Nanobody design against a bacterial DUF402 domain-containing protein

The target was a bacterial DUF402 domain-containing protein, with the sequence: MLTKDDRERVIRHAPILRFDEREPFMPVKVGVEVFRKPERSPSFPRIVDVPQNASYTVEYAIWWDWDIQHLYELEHVWISVDGEDKVVNVEASWHGTYRRFPFWKEEEGHPVLYSQPGKHALAFDPREFPVMDTIEACTSQAGSMGLLVKDFFVKEFPAKTKDLDRAVESYLKAKAFQPTFKFEKVYRFPDDAFMNWHELKEYIPKRVREIVNQLSLQKQK

The starting nanobody, numbered sequentially along its chain: EVQLVESGGGLVQAGGSLRLFCAASGFTSSDDIVAWLRQAPGKRREWVALILGSGRTLYADSVKDRFTISRDNAKNTVSLQMNSLKPEDTAIYFCARFPVGGSPLWGQGTQVTVSS

Backbone model:
């Protein structure tokens, strides 16, 4: 549960996300954790840094339901803030690990991050994205990975079956799109989007089962 | 322990050229982002040029078409070719590496002074 002060810190510095104009998936929920010293993340395999020039780091675990290739999408952002309420560090998850941004843009204390079309990997500059691989993921490879079961959720998730993967693929093929690489769709988290990680961790398996049930009803018709 | 050492700085007249080098003394990954940044007197450190793990290069608008970053992974070096230098390019230039899953590494800096 977030304290009032921590909630204000989370809202004040939450990242602004810029999406491709045709992006079909927006964030659904955000789990957060505030770190005042280096500690192990409850949701990502790292020790979260609090640099010497920072008072705290906020971890944002951003849940989308979907990426264009699979059911399940969780990406992390870490934002470190100093004693004068200035952002001094931004990091994001990157293909199973994490990296520090060498620079970032800000709008009124909010770092601006770019979301890879369909895949939602977060970048400091949209020129980082591999254009042809991104197009392929959003078009010919839409839905190709079915349900993604992370080790963290293996006991709580529904079984990954061929029938389920085909249902996921059918759904995501209908969402396939040609990226424009024009990042004009701006997303700002509403003030009530934030919950602690424990709440999000309980939400994710319930949501995935809900989606699986919805897909089963559609298949029957 | 990885150390970064910059070289090639100095005094040059406006319109001239310099080439900076950054050498790493230990293991580095070709996946690292390698950047040149600069800090003019009384100003904040700003990025100048960087090269991604993919080899793609990015430049600040103020130096685009005048500066070129290149990497030699076999020699663990990165260079910055600076052409058409202006007095506003006067700064301490720093090499930095941004590894995946780790903290940035910084060099000590090398002074570039462009006289009018």
């Amino acid at each position: 549960m977030l304290t009032k002060d921590d909630r204000e810190r989370v809202i004040r510095h939450a990242p602004i996300l810029r999406f491709d104009e045709r992006e079909p998936f927006m964030p659904v929920k955000v789990g957060v954790e505030v770190f005042r010293k280096p500690e192990r993340s409850p949701s990502f395999p790292r020790i979260v840094d609090v640099p010497q020039n920072a008072s705290y780091t906020v971890e944002y675990a951003i849940w989308w339901d979907w990426d264009i290739q699979h059911l399940y999408e969780l990406e992390h952002v870490w934002i470190s803030v100093d004693g004068e309420d200035k952002v001094v560090n931004v990091e994001a998850s990157w293909h199973g690990t994490y990296r520090r941004f060498p620079f970032w843009k800000e709008e009124e204390g909010h770092p601006v991050l770019y979301s890879q079309p369909g895949k939602h990997a977060l970048a400091f500059d949209p020129r980082e994205f591999p254009v042809m691989d991104t197009i392929e993921a959003c078009t010919s490879q839409a839905g190709s990975m079915g349900l993604l079961v992370k080790d963290f959720f293996v006991k709580e998730f529904p079984a990954k079956t061929k029938d389920l993967d085909r249902a996921v693929e059918s759904y995501l093929k209908a969402k396939a799109f040609q990226p424009t690489f024009k990042f004009e769709k701006v997303y700002r988290f509403p003030d009530d989007a934030f919950m602690n990680w424990h709440e999000l961790k309980e939400y994710i398996p319930k949501r995935v089962r809900e989606i699986v049930n919805q897909l089963s009803l559609q298949k029957q018709k | 322990e990885v150390q970064l050492v910059e070289s090639g700085g100095g005094l040059v007249q406006a319109g001239g050229s310099l080439r900076l080098f950054c050498a790493a003394s230990g293991f580095t990954s070709s996946d690292d982002i390698v950047a040149w940044l600069r800090q003019a007197p009384g100003k904040r450190r700003e990025w100048v040029a960087l090269i991604l793990g993919s080899g793609r290069t990015l430049y600040a608008d103020s130096v685009k078409d005048r500066f070129t970053i290149s990497r030699d992974n076999a020699k663990n070096t990165v260079s910055l070719q600076m052409n058409s230098l202006k007095p506003e390019d006067t700064a301490i230039y720093f090499c930095a590496r941004f590894p995946v899953g780790g903290s940035p590494l910084w060099g000590q800096g090398t002074q570039v002074t462009v006289s009018s």

All structures here were computer models of the binder with its target, and all outcomes were predictions drawn from them rather than measurements.

Round 1 made I33A in the binder's CDR1, and the mutant looked like a large step backward in predicted binding. The isoleucine had rested against target P102 and F124, and with alanine the complex could not be modeled reliably. Cutting the side chain to a methyl group probably removed hydrophobic contact that helped seat the binder. The starting design remained the baseline.

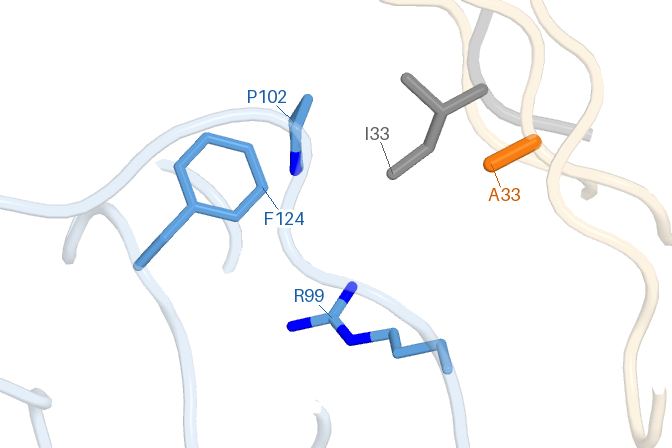
I33A beside target R99, P102 and F124, with the old side chain in gray, the new one in orange and the target's residues in blue. Throughout, dashed lines are the polar contacts of just the one model drawn; the text follows the consensus of the predictions, so the two can differ.

Round 2 made P104W in CDR3. Computationally, this binder compared very unfavorably with the baseline, and it was dropped. The proline had lain against target R100, whereas the mutant had no dependable placement on the target. Tryptophan may have been too large for the spot, or the loop may have needed proline's constrained backbone.

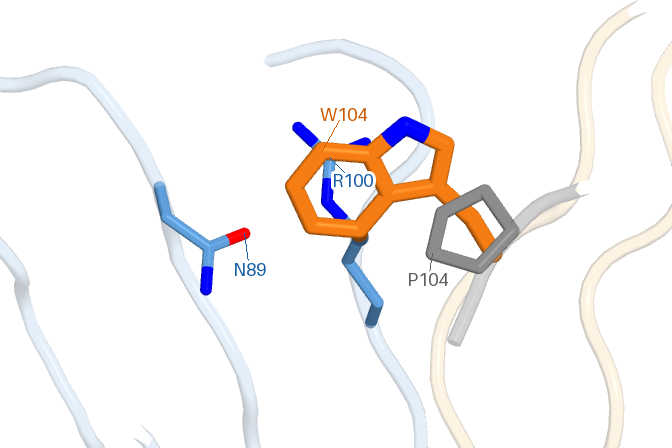
P104W with target N89 and R100.

Round 3 combined F98L and V100I in CDR3, which in silico were expected to lower affinity sharply. Binder F98 had contacted target P102, and binder V100 had contacted target T97. Both replacements kept the side chains hydrophobic, yet no trustworthy binding mode emerged. Shape may have mattered here as well as hydrophobicity, though neither change could be blamed individually. Neither was kept.

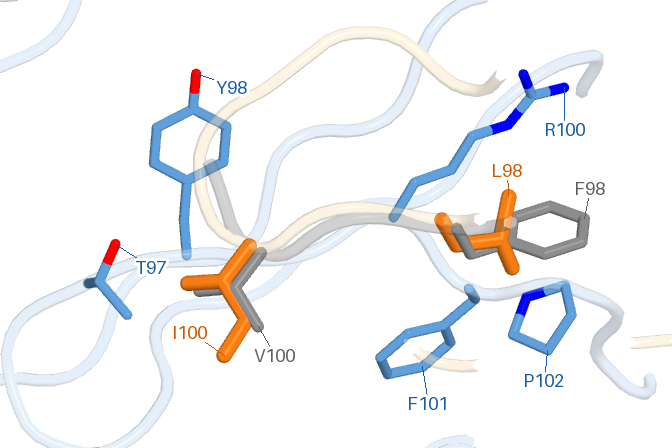
F98L and V100I with target T97, Y98, R100, F101 and P102.

Round 4 made G102S and S103G in CDR3, and the model made this mutant look like a major setback. Binder G102 had only grazed target Y98, and binder S103 had only grazed target R100. Such faint contacts did not explain why the mutant lacked a reliable placement. Moving the flexible glycine along by one position may have altered the loop's shape. The baseline stayed.

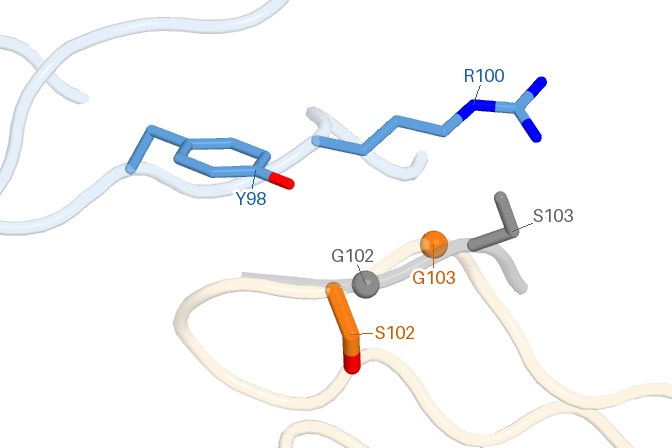
G102S and S103G with target Y98 and R100.

Round 5 paired L50F in CDR2 with G101Y in CDR3. The computed binding was far less favorable than the baseline's, and the pair was discarded. Binder L50 had sat against target F103 and F124, while binder G101 had hydrogen-bonded through its backbone to target Y98. The mutant's position on the target was uncertain. Either new ring could have crowded the interface, particularly one replacing a glycine that lay so close to the target's strand.

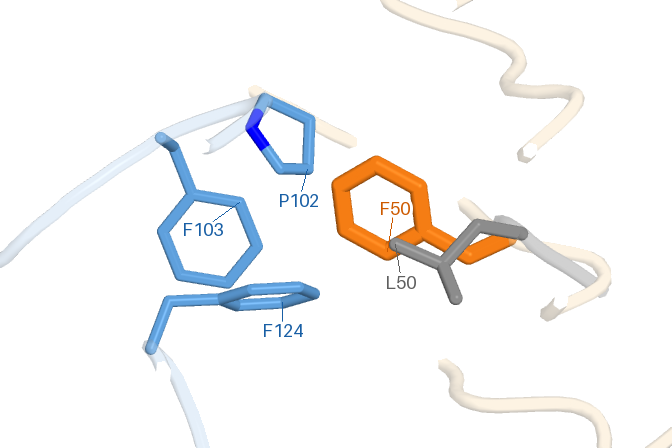
L50F with target P102, F103 and F124.

Round 6 made I33D in CDR1 and L58I in CDR2, which together were predicted to reduce affinity greatly. Binder I33 had touched target P102 and F124, and binder L58 had lain along target D125 and R127. No credible complex was obtained. A carboxylate would be costly to bury against proline and phenylalanine, which made I33D a plausible cause, but L58I was not tested separately. Both were dropped.

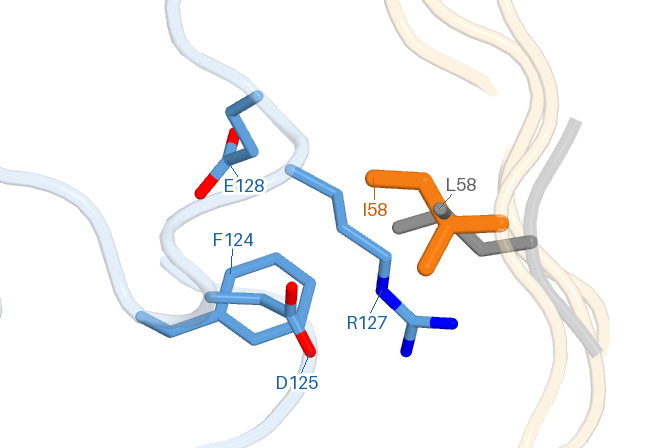
L58I with target F124, D125, R127 and E128.

Round 7 made L50Y and L58D in CDR2, and this mutant looked like an improvement in predicted binding. Binder Y50 kept the leucine's contacts with target F103 and F124, and also reached target D125 and hydrogen-bonded to it. Tyrosine seemed suited to this boundary, offering a ring to the aromatic residues and a hydroxyl to the acid. Binder D58 gave up the leucine's contact with target D125 and only brushed R127.

The binder also shifted on the target. Its I33 gained contact with target R99, and its L52 with target D125 and R127. Hydrogen bonds from binder R56 to the target R127 backbone and from the binder G101 backbone to target Y98 were lost, although the backbone-to-backbone bond with Y98 remained. The gain could not be assigned to one change, and both entered the new baseline.

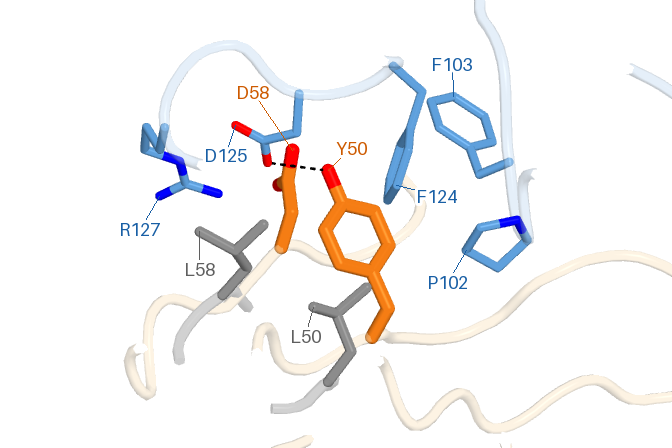
L50Y and L58D with target P102, F103, F124, D125 and R127.

Round 8 made T57K in CDR2 and G102P in CDR3. Computationally, the binder performed comparably to the baseline. Binder position 57 hydrogen-bonded to target R127 through its backbone both before and after, an interaction that needed no particular side chain. The proline at binder position 102 made no consistent target contact, but the glycine had only skimmed target Y98, so there was apparently little to lose. Neither change was carried forward.

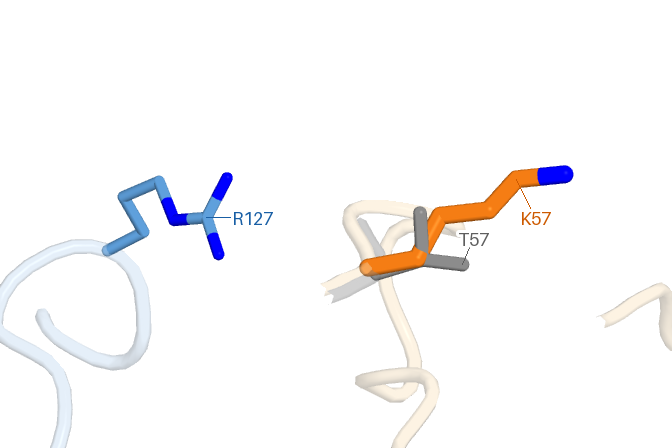
T57K with target R127.

Round 9 made L52N in CDR2 and V100E in CDR3, and in silico the pair was expected to lower affinity. Binder L52 had lain against target D125, R127 and E128, whereas asparagine offered only a hydrogen bond to E128. At binder position 100, valine had touched target W94 and T97, while glutamate touched T97 and R99. New salt bridges joined binder R56 to target D125 and E128, and binder D58 to target R127. However, binder I33 lost target R99, and binder T57 lost its backbone bond to R127. The added polar interactions, which must compete with water, seemingly did not repay the lost nonpolar contact. The baseline was unchanged.

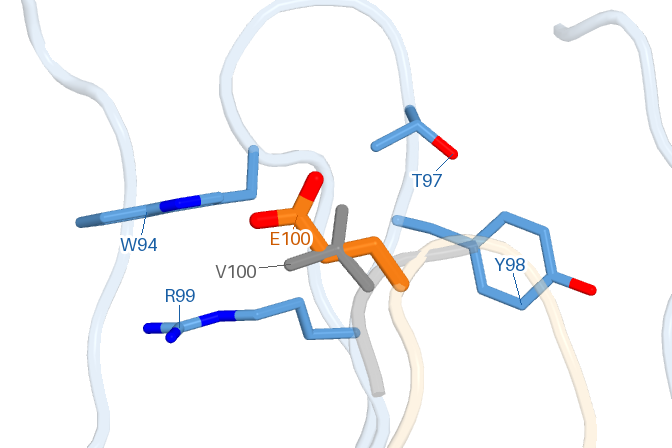
V100E with target W94, T97, Y98 and R99.

Round 10 made L52D alone, and honestly the mutant looked much worse in the prediction. Where leucine had met target D125, R127 and E128, aspartate held no lasting contact. Binder Y50, R56 and D58 all gained polar interactions with target R127, while binder I33 lost target R99. Together with round 9, this suggested that position 52 needed leucine's nonpolar bulk, and that a negative charge near two target acids added a further penalty. The leucine stayed.

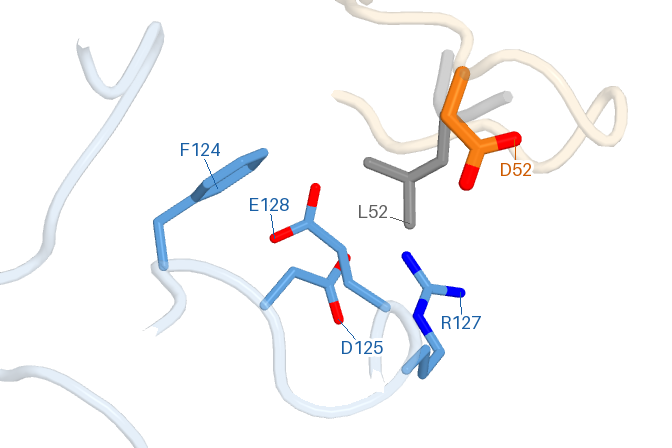
L52D with target F124, D125, R127 and E128.

Round 11 made V100M in CDR3, and the computed binding compared favorably with the baseline's. Valine had reached target W94 and T97, and methionine kept both while extending to Y98 and R99. Neighboring binder G101 also regained a backbone hydrogen bond to target Y98. A long, flexible, uncharged side chain probably followed this strand better than the short, branched valine. Because it was made alone, V100M could be credited with the gain, and it joined the baseline.

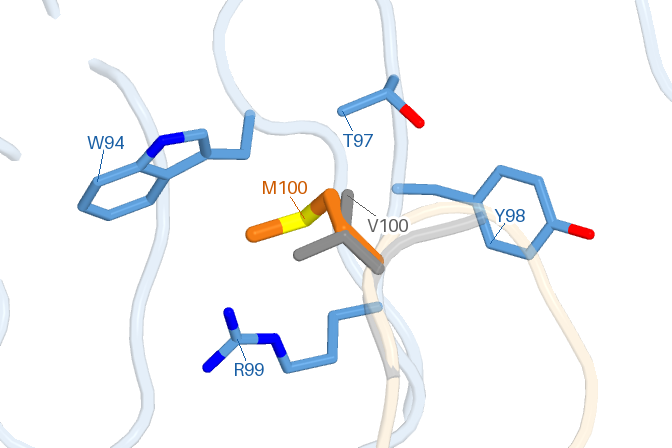
V100M with target W94, T97, Y98 and R99.

Round 12 made I33T in CDR1 and D58A in CDR2, which were predicted to weaken binding. Binder I33 had pressed against target R99 and F124, but threonine only brushed P102, F124 and E128. Alanine at binder position 58 removed a negative charge that had sat close to target D125, and it made only faint contact with R127. In CDR3, binder M100 lost target T97 and binder G101 lost a backbone bond to target Y98. Shrinking position 33 may have outweighed any relief of charge repulsion, in keeping with round 1, though the changes were not separated. Both were dropped.

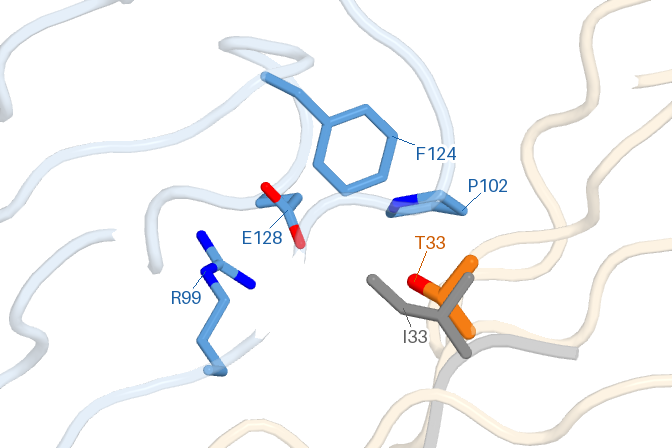
I33T with target R99, P102, F124 and E128.

Round 13 made R56I in CDR2 and G102S in CDR3, and the modeled mutant looked like a step forward. Binder R56 had lain against target R127, putting two positive charges close together. Isoleucine kept that contact without the repulsion, and binder D58 now formed a salt bridge with R127. Binder S102, like the glycine, only grazed target Y98. Binder F98 gained contact with target R99 and binder G101 gained a backbone bond to target T97, while binder L52 lost target D125 and binder T57 lost its bond to R127.

The charge relief was the likelier explanation, although R56I was not isolated. The result also suggested that round 4's loss came from S103G or from that pairing, since G102S was tolerated here. Both changes entered the baseline.

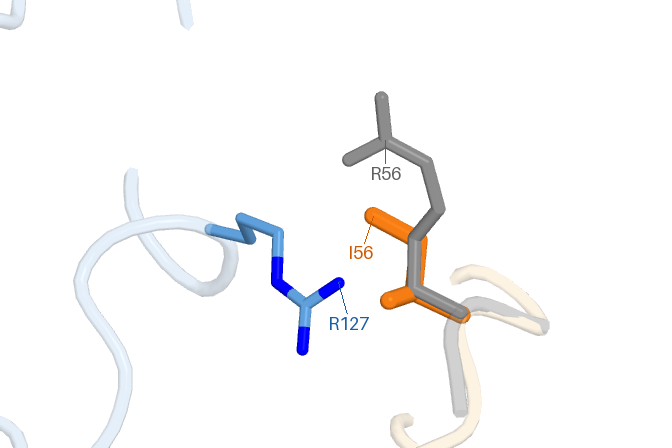
R56I with target R127.

Round 14 made I33V in CDR1 and D58L in CDR2. Computationally, this binder fared far worse than the baseline, and it was set aside. Valine kept the isoleucine's contact with target F124 but no longer reached R99. Leucine, the original residue at binder position 58, lay against target D125 and R127, removing both the repulsion from the former and the salt bridge to the latter. Binder framework residue R44 also lost its salt bridges to target D82 and E84. The effects thus spread beyond the changed sites, and either substitution could have been responsible.

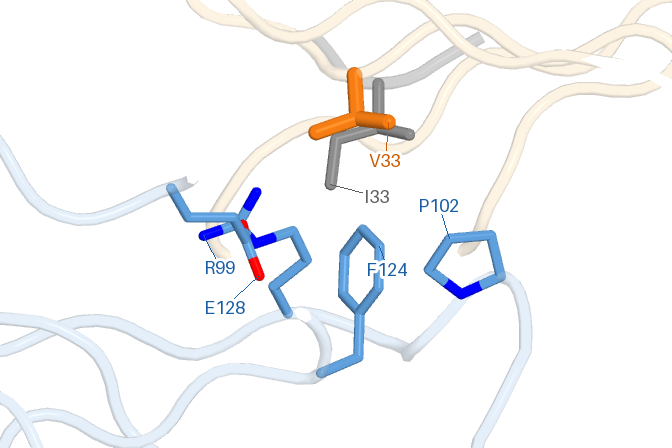
I33V with target R99, P102, F124 and E128.

Round 15 made I56Y in CDR2 and G101W in CDR3, and in silico they were expected to cut affinity substantially. Binder Y56 contacted target R127 as isoleucine had, and binder T57 recovered its backbone bond to that residue. Binder W101 kept glycine's backbone bonds to target Y98, but traded the bond to T97 for side-chain contact, while binder M100 lost its own contact with T97. These modest differences did not fully explain so large a drop. Bulk at position 101 was a suspect, as in round 5, but both times another change came with it. The baseline stood.

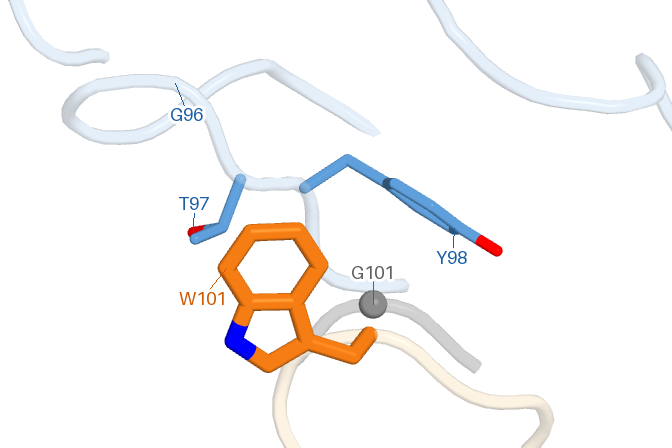
G101W with target G96, T97 and Y98.

Round 16 made I33Y in CDR1, and honestly the prediction looked like a wash. Tyrosine kept the isoleucine's contacts with target R99 and F124, added F101, P102 and E128, and hydrogen-bonded to R99 and E128. The binder D31 backbone also bonded to target R99, and binder L52 traded target R127 for F124 and D125. Meanwhile, binder F98 lost target R99 and binder G101 lost its bond to target T97. The site evidently had room for a ring, but the gains may have been offset by these losses in CDR3. The isoleucine was retained.

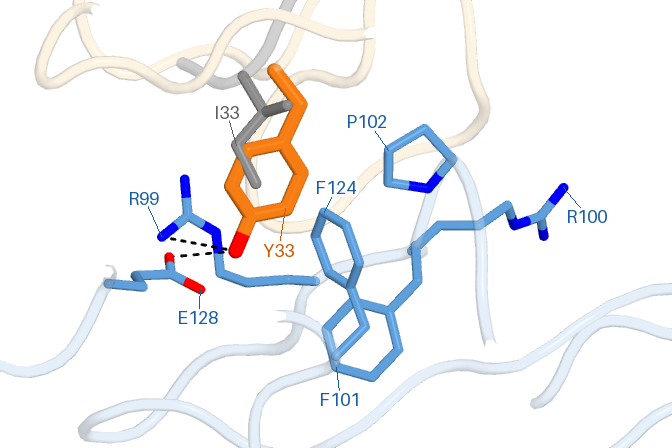
I33Y with target R99, R100, F101, P102, F124 and E128.

The best design was the baseline from round 13, carrying L50Y, R56I, L58D, V100M and G102S. It was predicted to bind far better than the starting nanobody, and its interface was modeled with confidence.

Its sequence was: EVQLVESGGGLVQAGGSLRLFCAASGFTSSDDIVAWLRQAPGKRREWVAYILGSGITDYADSVKDRFTISRDNAKNTVSLQMNSLKPEDTAIYFCARFPMGSSPLWGQGTQVTVSS

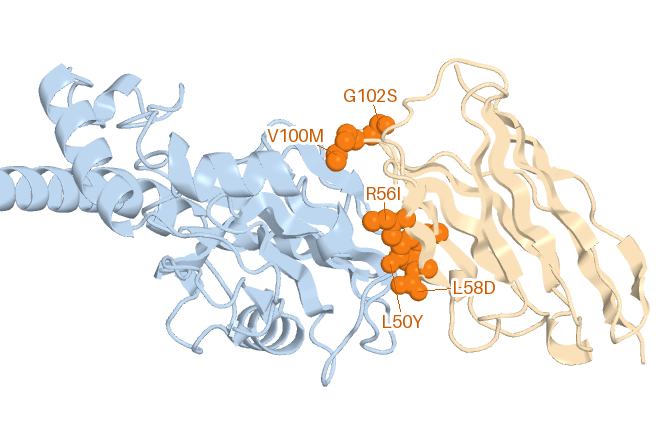
The whole final complex, with the target in pale blue, the binder in pale orange and the side chains that differ from the start as orange spheres.

The predictions favored a binder that covered the target's P102, F103 and F124 with sizable hydrophobic side chains, supplied by binder I33, W47, Y50 and F98, with the Y50 hydroxyl reaching target D125. At position 33, isoleucine and tyrosine served about equally, while every design with a smaller or acidic residue there did worse. Around target R127 and E128, the favored arrangement was nonpolar side chains at binder positions 52 and 56, with binder D58 pairing with R127 despite its closeness to target D125. Along target W94 and T97 to R100, the models preferred a long, uncharged methionine at binder position 100, the backbone hydrogen bonds of binder G101, and proline at binder position 104. Binder R44 added salt bridges to target D82 and E84, though it was never varied.

The clearest changes to avoid, each predicted to be very costly on its own, were alanine at binder position 33, aspartate at 52 and tryptophan at 104. Evidence from paired changes also argued, less firmly, against aromatic bulk at 101 and a positive charge at 56. Extra hydrogen bonds and salt bridges did not by themselves improve predicted binding when they came at the expense of existing nonpolar contacts.